Target, thioredoxin from Bacteroidota: MNPKNIDFQLKNGYVLVDFWASWCAPCKMMAPELNELAEDTSLKLTVAKVNVEQYQQLANKYKIKNLPTLVLFHKGKEVHRLIGFKNKKAIVKEIQSFLS

Starting nanobody, numbered sequentially along the chain: EVQLQASGGGLVQAGGSLRLSCAASGRTFSNGAMAWFRQAPGKEREFVTAIRWSTGEASYTDSVKGRFTISRDNAKNTVYLEMNSLKPEDTAVYYCATILVPLLGPLGNEDDYDYWGQGTQVTVSS

Computed backbone of the complex, before any changes:
Amino acid sequence: MNPKNIDFQLKNGYVLVDFWASWCAPCKMMAPELNELAEDTSLKLTVAKVNVEQYQQLANKYKIKNLPTLVLFHKGKEVHRLIGFKNKKAIVKEIQSFLS
Amino acid sequence: EVQLQASGGGLVQAGGSLRLSCAASGRTFSNGAMAWFRQAPGKEREFVTAIRWSTGEASYTDSVKGRFTISRDNAKNTVYLEMNSLKPEDTAVYYCATILVPLLGPLGNEDDYDYWGQGTQVTVSS
Repeated sequence: MNPKNIDFQLKNGYVLVDFWASWCAPCKMMAPELNELAEDTSLKLTVAKVNVEQYQQLANKYKIKNLPTLVLFHKGKEVHRLIGFKNKKAIVKEIQSFLS
Repeated sequence: EVQLQASGGGLVQAGGSLRLSCAASGRTFSNGAMAWFRQAPGKEREFVTAIRWSTGEASYTDSVKGRFTISRDNAKNTVYLEMNSLKPEDTAVYYCATILVPLLGPLGNEDDYDYWGQGTQVTVSS
């Protein structure tokens, strides 16, 4: 698989990318919240995941220093990030103004 | 909540063919991925192949390239694994697994998949 798939995933609309790792307990606690968020079609938001253990170059590119980190992209460009555990309601509250 | 049902395993002679199916119950999957992993007795589970739901793009481990083909039927929420030119080394329990959101990066890490089927036994005799 090549960079074209990454460009496709980040290029369309709003994409919230979860940078996580298998050793990160808060990341695992947040996963159900993100699955819930991904199912909310009213937000017009795509949720995607990057395992930093398996894709270190992407984590390095976006200078991910703490986990979990959520990065909001609009048409491939970072517009916001959230650091640390947050539930669905907190995530929505922080990003909803960008989604209009 | 997603349930996965893997089927199609069996006993086959070396050089033979089998088709595995993995049916997902529940929601339509438009952006995630489905993968096959296998575990031979006494060995760690290993990646075999995966397909992205949205694009149909497939990834294969080197030892099965040219012999195995993964495909999807989005209408039936099902993926298939066509296994040809089977070797005794392909003997394993084959598990399907899925994630409902896009994975950015490699598809072959089992820790990335949230839902797992029970598996289906494939036995290739010499």

All structures and changes in binding were predicted computationally, and none was confirmed by measurement.

## Mutant 1

The p.Asp112His variant was predicted to bind much less strongly than the starting design, which remained the incumbent. In the binder's CDR3, Asp112 had lain against target Trp20 and hydrogen-bonded to target Asn51. No reliable binding arrangement emerged with histidine, so its contacts could not be read, although the larger ring may have been a poor replacement for a compact carboxylate.

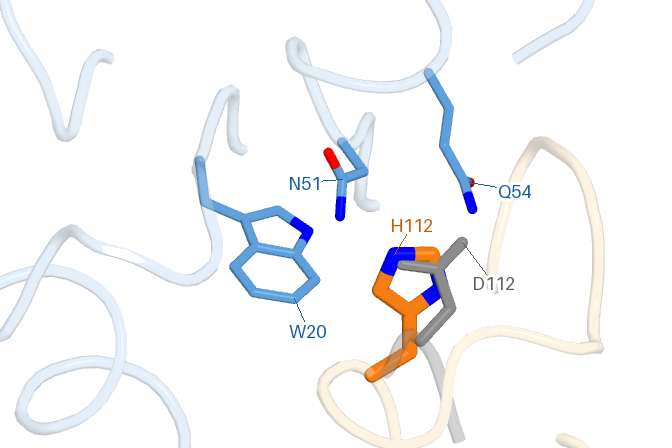
Close-up of p.Asp112His near target Trp20, Asn51 and Gln54, with the old side chain gray, the new one orange and target residues blue. Each close-up shows one of several predicted models, with close polar atoms joined by dashes; the description keeps to bonds found in a majority of the models.

## Mutant 2

With p.Pro102Leu/p.Asp111Glu, predicted affinity climbed sharply, and this mutant became the incumbent. Binder Pro102 had touched Ala48 and formed a backbone hydrogen bond with Lys49, both in a target strand. Leucine kept these contacts, reached target Thr46 and added a backbone bond with target Val47, plausibly through the amide hydrogen that proline lacks.

Binder Glu111 retained contact with target Ser22 but approached the like charge of target Glu53. Elsewhere, binder Leu100 met target Asn35, and binder Asp114 formed a salt bridge with target Lys49. This comparison could not separate the two substitutions.

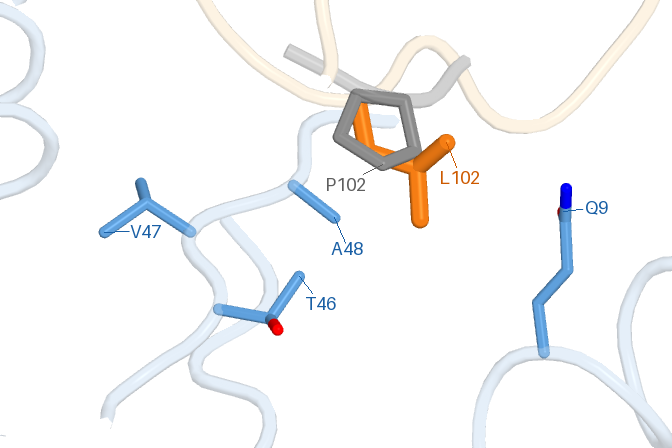
Close-up of p.Pro102Leu with target Gln9, Thr46, Val47 and Ala48.

## Mutant 3

The p.Leu100Ser variant gained predicted affinity and replaced the incumbent. In CDR3, leucine had simply rested against Asn35 on a target helix. Serine kept that contact and added hydrogen bonds to target Glu39 and, through the backbone, Asn35. A small hydroxyl side chain apparently suited this polar surface better. Binder Val101 also gained contacts with target Leu34 and Asn35, and binder Leu103 with target Lys49.

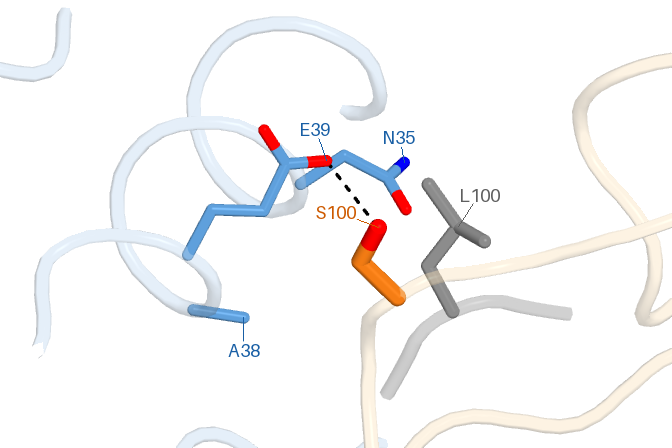
Close-up of p.Leu100Ser with target Asn35, Ala38 and Glu39.

## Mutant 4

When p.Leu103Ala/p.Glu111Ser was modeled, it appeared to impair binding, and the incumbent was retained. Binder Ala103 only grazed target Lys49, where leucine had made firm contact. Binder Ser111 removed the like-charge pairing with target Glu53 and hydrogen-bonded to target Asn51. However, binder Ile99 lost contact with target Lys49, and binder Ser100 lost both hydrogen bonds to the helix. These losses may have outweighed the local benefit.

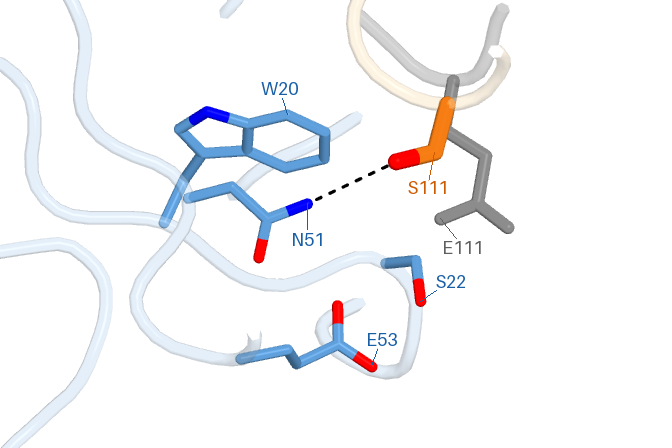
Close-up of p.Glu111Ser with target Trp20, Ser22, Asn51 and Glu53.

## Mutant 5

The reversion p.Leu102Pro greatly reduced predicted binding relative to the incumbent and was discarded. Proline gave up the contact with target Thr46 and the backbone bond with target Val47. Binder Ser100 also lost its helix hydrogen bonds, although binder Asp112 regained its bond to target Asn51. This single substitution isolated the value of Leu102 and suggested that pairing with the target strand supported the neighboring helix contacts.

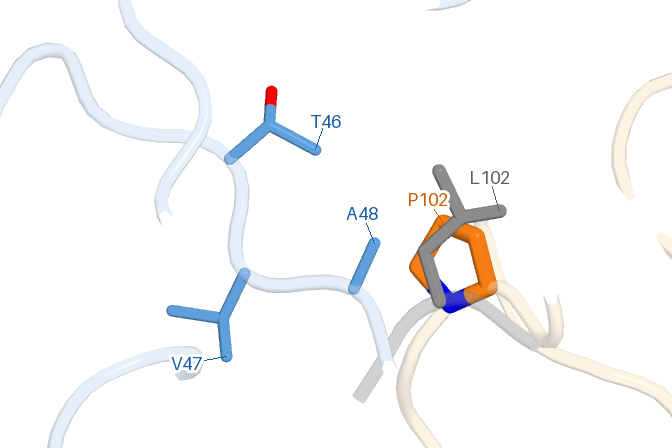
Close-up of p.Leu102Pro with target Thr46, Val47 and Ala48.

## Mutant 6

The p.Ile99Val/p.Leu103Pro pair was predicted to stabilize the complex, making this mutant the incumbent. Both CDR3 positions had rested against target Lys49, and both now only brushed it, with Val99 also lightly touching target Asn35. Binder Leu102 lost its contact with target Thr46.

The gains lay in the binder's CDR1. Ser30 formed backbone and side-chain hydrogen bonds with target Glu39, while Arg27 exchanged its salt bridge to that glutamate for contact with target Asn35. Proline may have stiffened CDR3 in a helpful shape, but neither substitution was tested alone.

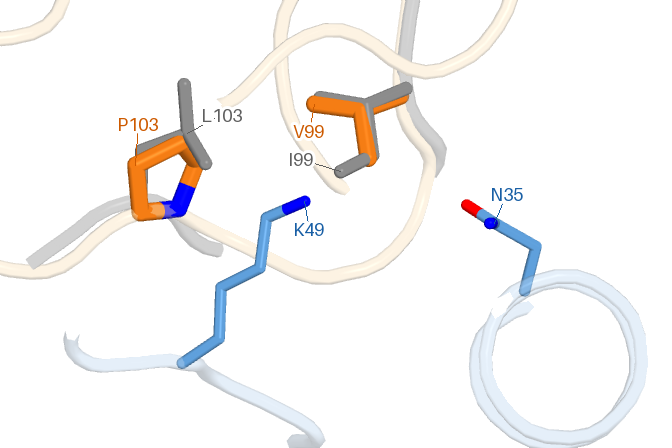
Close-up of p.Ile99Val/p.Leu103Pro with target Asn35 and Lys49.

## Mutant 7

The p.Asp112Trp/p.Tyr115Phe variant was predicted to bind far less strongly than the incumbent and was dropped. The binder shifted on the target. Its Trp112 met target Gln9, Thr46 and Ala48, replacing the aspartate's backbone bond to target Lys49 with one to Gln9. Binder Phe115 left target Asn35 and merely skimmed target Tyr55, and binder Ser30 lost its bonds to target Glu39. Poor tolerance of a ring at position 112 would fit both this result and mutant 1.

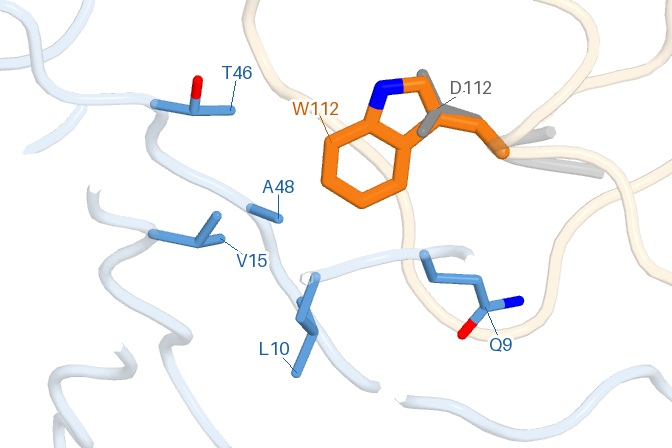
Close-up of p.Asp112Trp with target Gln9, Leu10, Val15, Thr46 and Ala48, the old binder laid onto the new pose.

## Mutant 8

With p.Ser30Asp/p.Gly105Ala, predicted affinity fell steeply, so the incumbent stood. Binder Asp30 touched target Thr41 instead of bonding to target Glu39, as might be expected when a carboxylate replaces a hydroxyl beside another acid. Binder Asn31 traded its bonds to target Ala38 and Glu39 for one to the target Val47 backbone. In CDR3, Ala105 contacted target Met1, whereas glycine had only skirted target Met1, Ile6, Gln9 and Tyr55. Either substitution could have contributed.

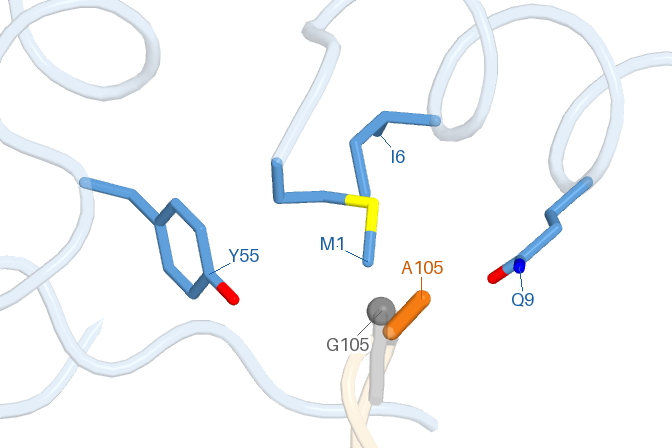
Close-up of p.Gly105Ala with target Met1, Ile6, Gln9 and Tyr55.

## Mutant 9

The p.Pro103Gln/p.Tyr115Trp variant lost much of its predicted affinity and was set aside. Local contacts explained little: binder Gln103 still grazed target Lys49, and binder Trp115 still lay against target Asn35. However, binder Ser30 released target Glu39, and binder Arg27 resumed its salt bridge there. Removing the proline or enlarging the aromatic ring may have undone the CDR1 arrangement gained in mutant 6.

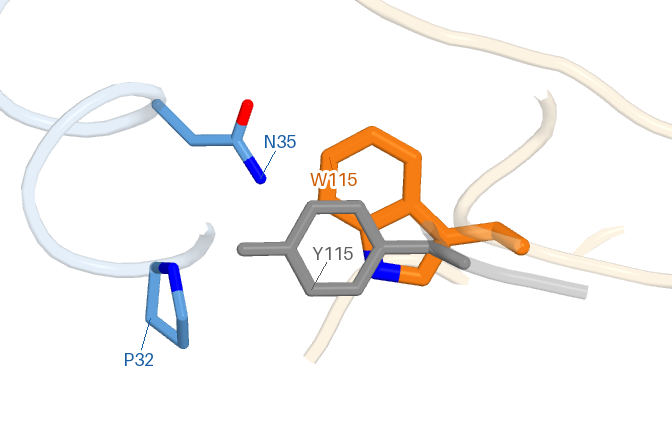
Close-up of p.Tyr115Trp with target Pro32 and Asn35.

## Mutant 10

In the model, p.Leu104Val appeared to leave binding essentially unaffected, and the incumbent kept its leucine. This CDR3 residue had contacted target Ile6, Gln9, Val17, Ala48 and Val50. The shorter valine touched target Ile6, Lys49 and Val50 and preserved the backbone bond with Lys49. Binder Val101 lost its bond to target Asn35, and binder Pro106 left target Met1. The largely hydrophobic patch seemed to accept either aliphatic side chain with the strand pairing intact.

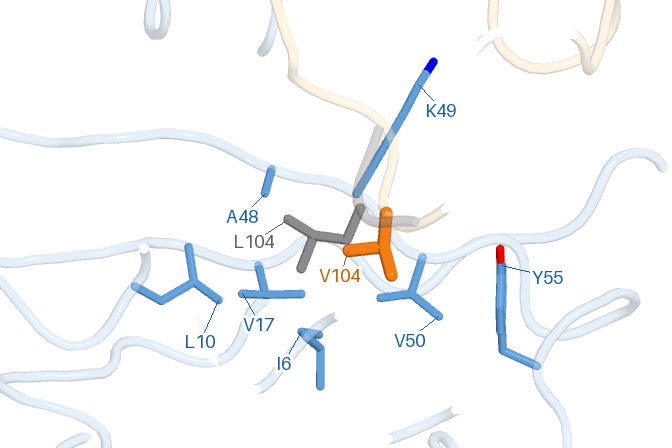
Close-up of p.Leu104Val with target Ile6, Leu10, Val17, Ala48, Lys49, Val50 and Tyr55.

## Mutant 11

The predicted effect of p.Phe29Trp was to reduce binding relative to the incumbent, and it was not kept. Both rings made only marginal contact with target Glu39, but neighboring binder residues Ser30 and Asn31 lost their hydrogen bonds to it. The larger ring probably acted indirectly, by altering the shape of CDR1.

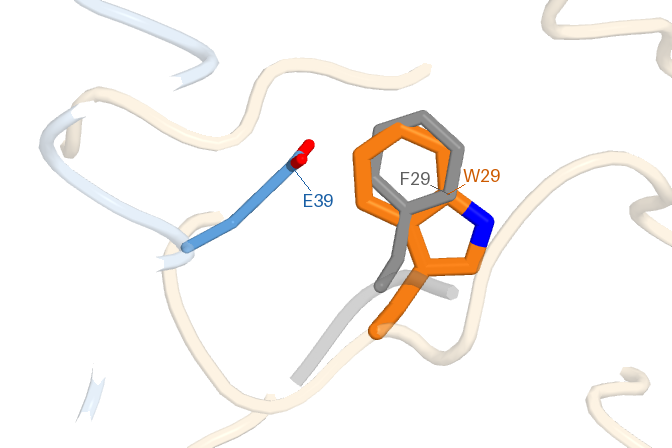
Close-up of p.Phe29Trp with target Glu39.

## Mutant 12

The p.Gly105Val substitution was predicted to destabilize the complex severely, leaving the incumbent in place. Where glycine had made only glancing contacts, valine pressed against target Ile6 and Tyr55 and formed a backbone bond to Tyr55. Its binder neighbors also gained contacts, yet binder Ser30 lost both bonds to target Glu39. Together with mutant 8, this suggested that a side chain at position 105 displaced the binder at the expense of CDR1.

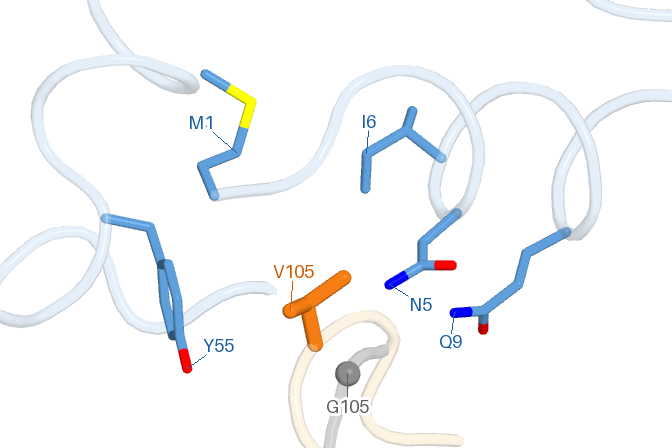
Close-up of p.Gly105Val with target Met1, Asn5, Ile6, Gln9 and Tyr55.

## Mutant 13

The p.Ser100Ile variant was predicted to bind much less strongly than the incumbent and was rejected. Isoleucine still lay against target Asn35 and Glu39 but hydrogen-bonded to neither, and binder Ser30 also lost its bonds to Glu39. As with the original leucine, a bulky hydrocarbon seemed poorly matched to this polar face of the helix.

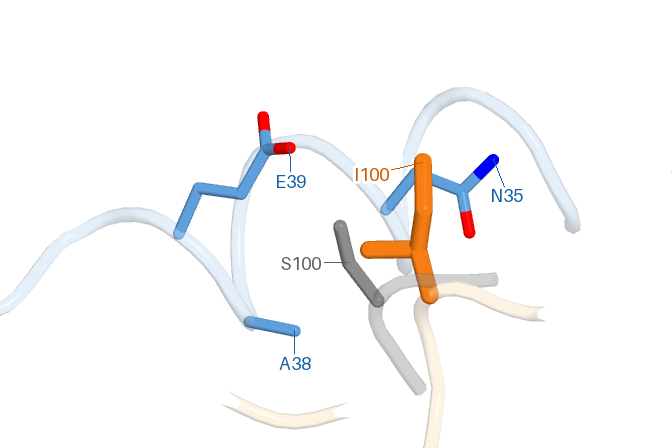
Close-up of p.Ser100Ile with target Asn35, Ala38 and Glu39.

## Mutant 14

With p.Val101Ala/p.Asp114Tyr, predicted affinity dropped sharply, and the incumbent was retained. Binder Val101 had bridged the target's helix and strand, touching Leu34, Asn35, Val47, Ala48 and Lys49. Alanine kept only the Val47 contact and the backbone bond to Asn35.

Binder Tyr114 met target Ala31 and Pro32 but forfeited the aspartate's hydrogen bond to target Asn35 and salt bridge with target Lys49. Binder Ser30 again released target Glu39. Lost packing and lost charge pairing were both plausible causes.

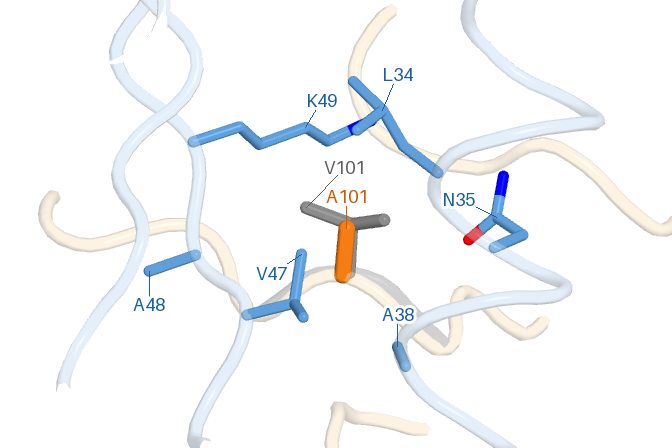
Close-up of p.Val101Ala with target Leu34, Asn35, Ala38, Val47, Ala48 and Lys49.

## Mutant 15

The p.Val101His variant suffered a large loss of predicted affinity and was discarded. Histidine retained much of valine's packing and added hydrogen bonds to target Asp18 and Asn35. However, binder Asn31 lost its bond to target Ala38, and binder Glu111 its bond to target Asn51. The largely hydrophobic space between helix and strand probably fitted valine better than either a larger polar ring or the smaller alanine.

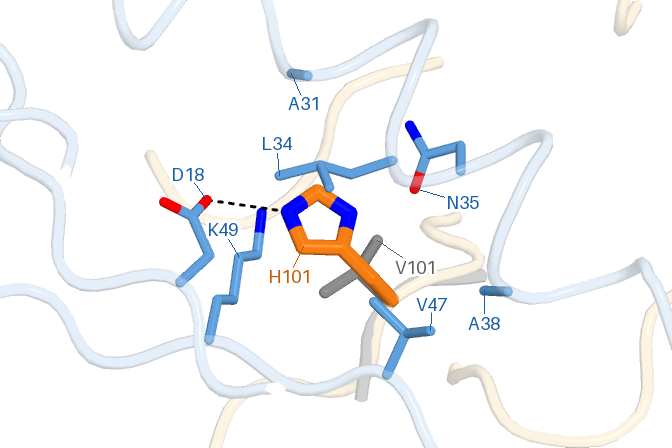
Close-up of p.Val101His with target Asp18, Ala31, Leu34, Asn35, Ala38, Val47 and Lys49.

## Mutant 16

When modeled, p.Asn31Tyr/p.Tyr115Gln appeared to impair binding severely, and the incumbent stood. In CDR1, Asn31 had hydrogen-bonded to the target Ala38 backbone and, through its own backbone, to target Glu39. Tyrosine instead lay against target Lys44, Leu45 and Thr46. Binder Gln115 left target Asn35 without finding a stable partner, and binder Ser30 lost its Glu39 bonds. Both substitutions removed helix contacts, so either may have been responsible.

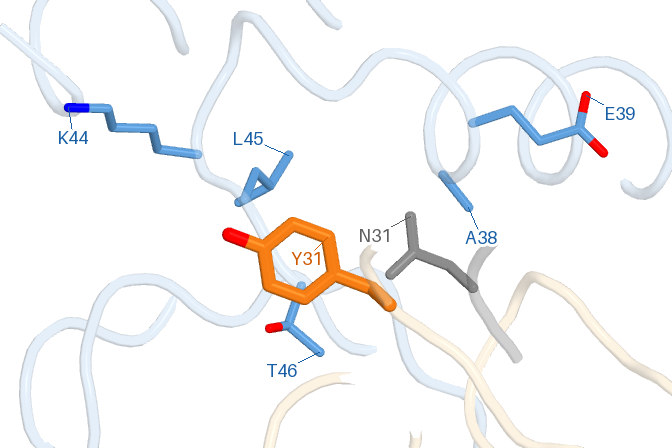
Close-up of p.Asn31Tyr with target Ala38, Glu39, Lys44, Leu45 and Thr46.

## Mutant 17

Relative to the incumbent, p.Asn31Leu greatly reduced predicted binding and was not adopted. Leucine is similar in size to asparagine but lacks its amide, and it made no lasting target contact. The bonds to target Ala38 and Glu39 disappeared, as did those of binder Ser30. The amide therefore appeared to anchor CDR1 on the helix.

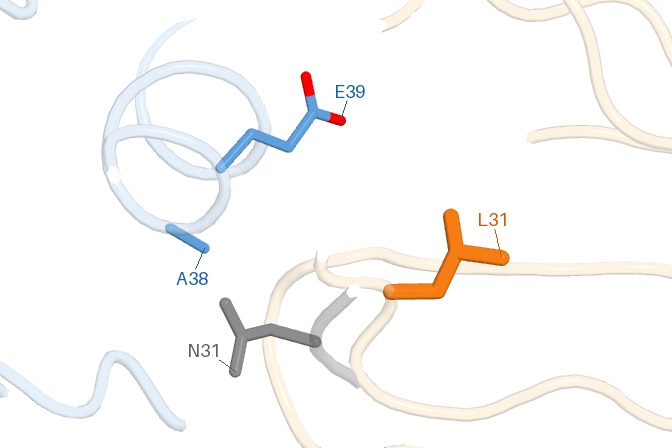
Close-up of p.Asn31Leu with target Ala38 and Glu39.

## Final design and target preferences

The best design was mutant 6, which carried p.Ile99Val/p.Leu100Ser/p.Pro102Leu/p.Leu103Pro/p.Asp111Glu. Its interface was modeled with confidence, and it was predicted to bind far more strongly than the starting nanobody.

Final sequence: EVQLQASGGGLVQAGGSLRLSCAASGRTFSNGAMAWFRQAPGKEREFVTAIRWSTGEASYTDSVKGRFTISRDNAKNTVYLEMNSLKPEDTAVYYCATVSVLPLGPLGNEEDYDYWGQGTQVTVSS

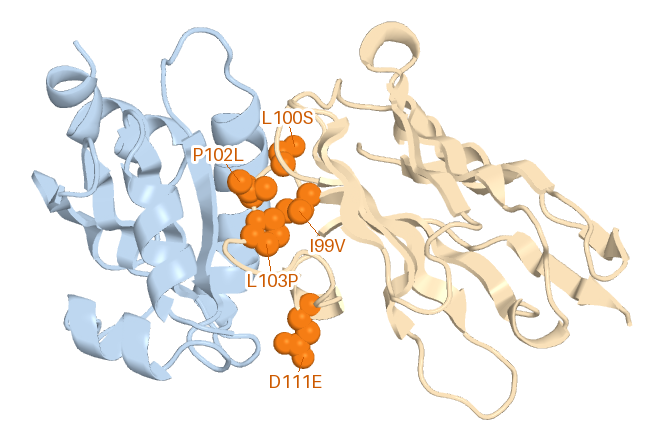
The whole final complex, with the target pale blue, the binder pale orange and side chains that differ from the start shown as orange spheres.

The predictions favored a binder that engaged a target strand and helix together. Along the strand at target Val47 to Lys49, they favored backbone pairing through binder positions 102 and 104, with leucine rather than proline at 102 and leucine or valine at 104. On the helix at target Asn35, Ala38 and Glu39, they favored small polar side chains, namely binder Ser30, Asn31 and Ser100. Binder Val101 filled the space between the two elements, and binder Asp114 linked target Asn35 and Lys49. Binder Val99 and Pro103 were favored as a pair.

The predictions disfavored hydrophobic side chains at binder positions 31 and 100, histidine at 101, rings at 112, a larger ring at 29 and added bulk at Gly105. New local contacts repeatedly failed to compensate when the CDR1 hydrogen bonds to target Glu39 were lost, even where the salt bridge from binder Arg27 returned.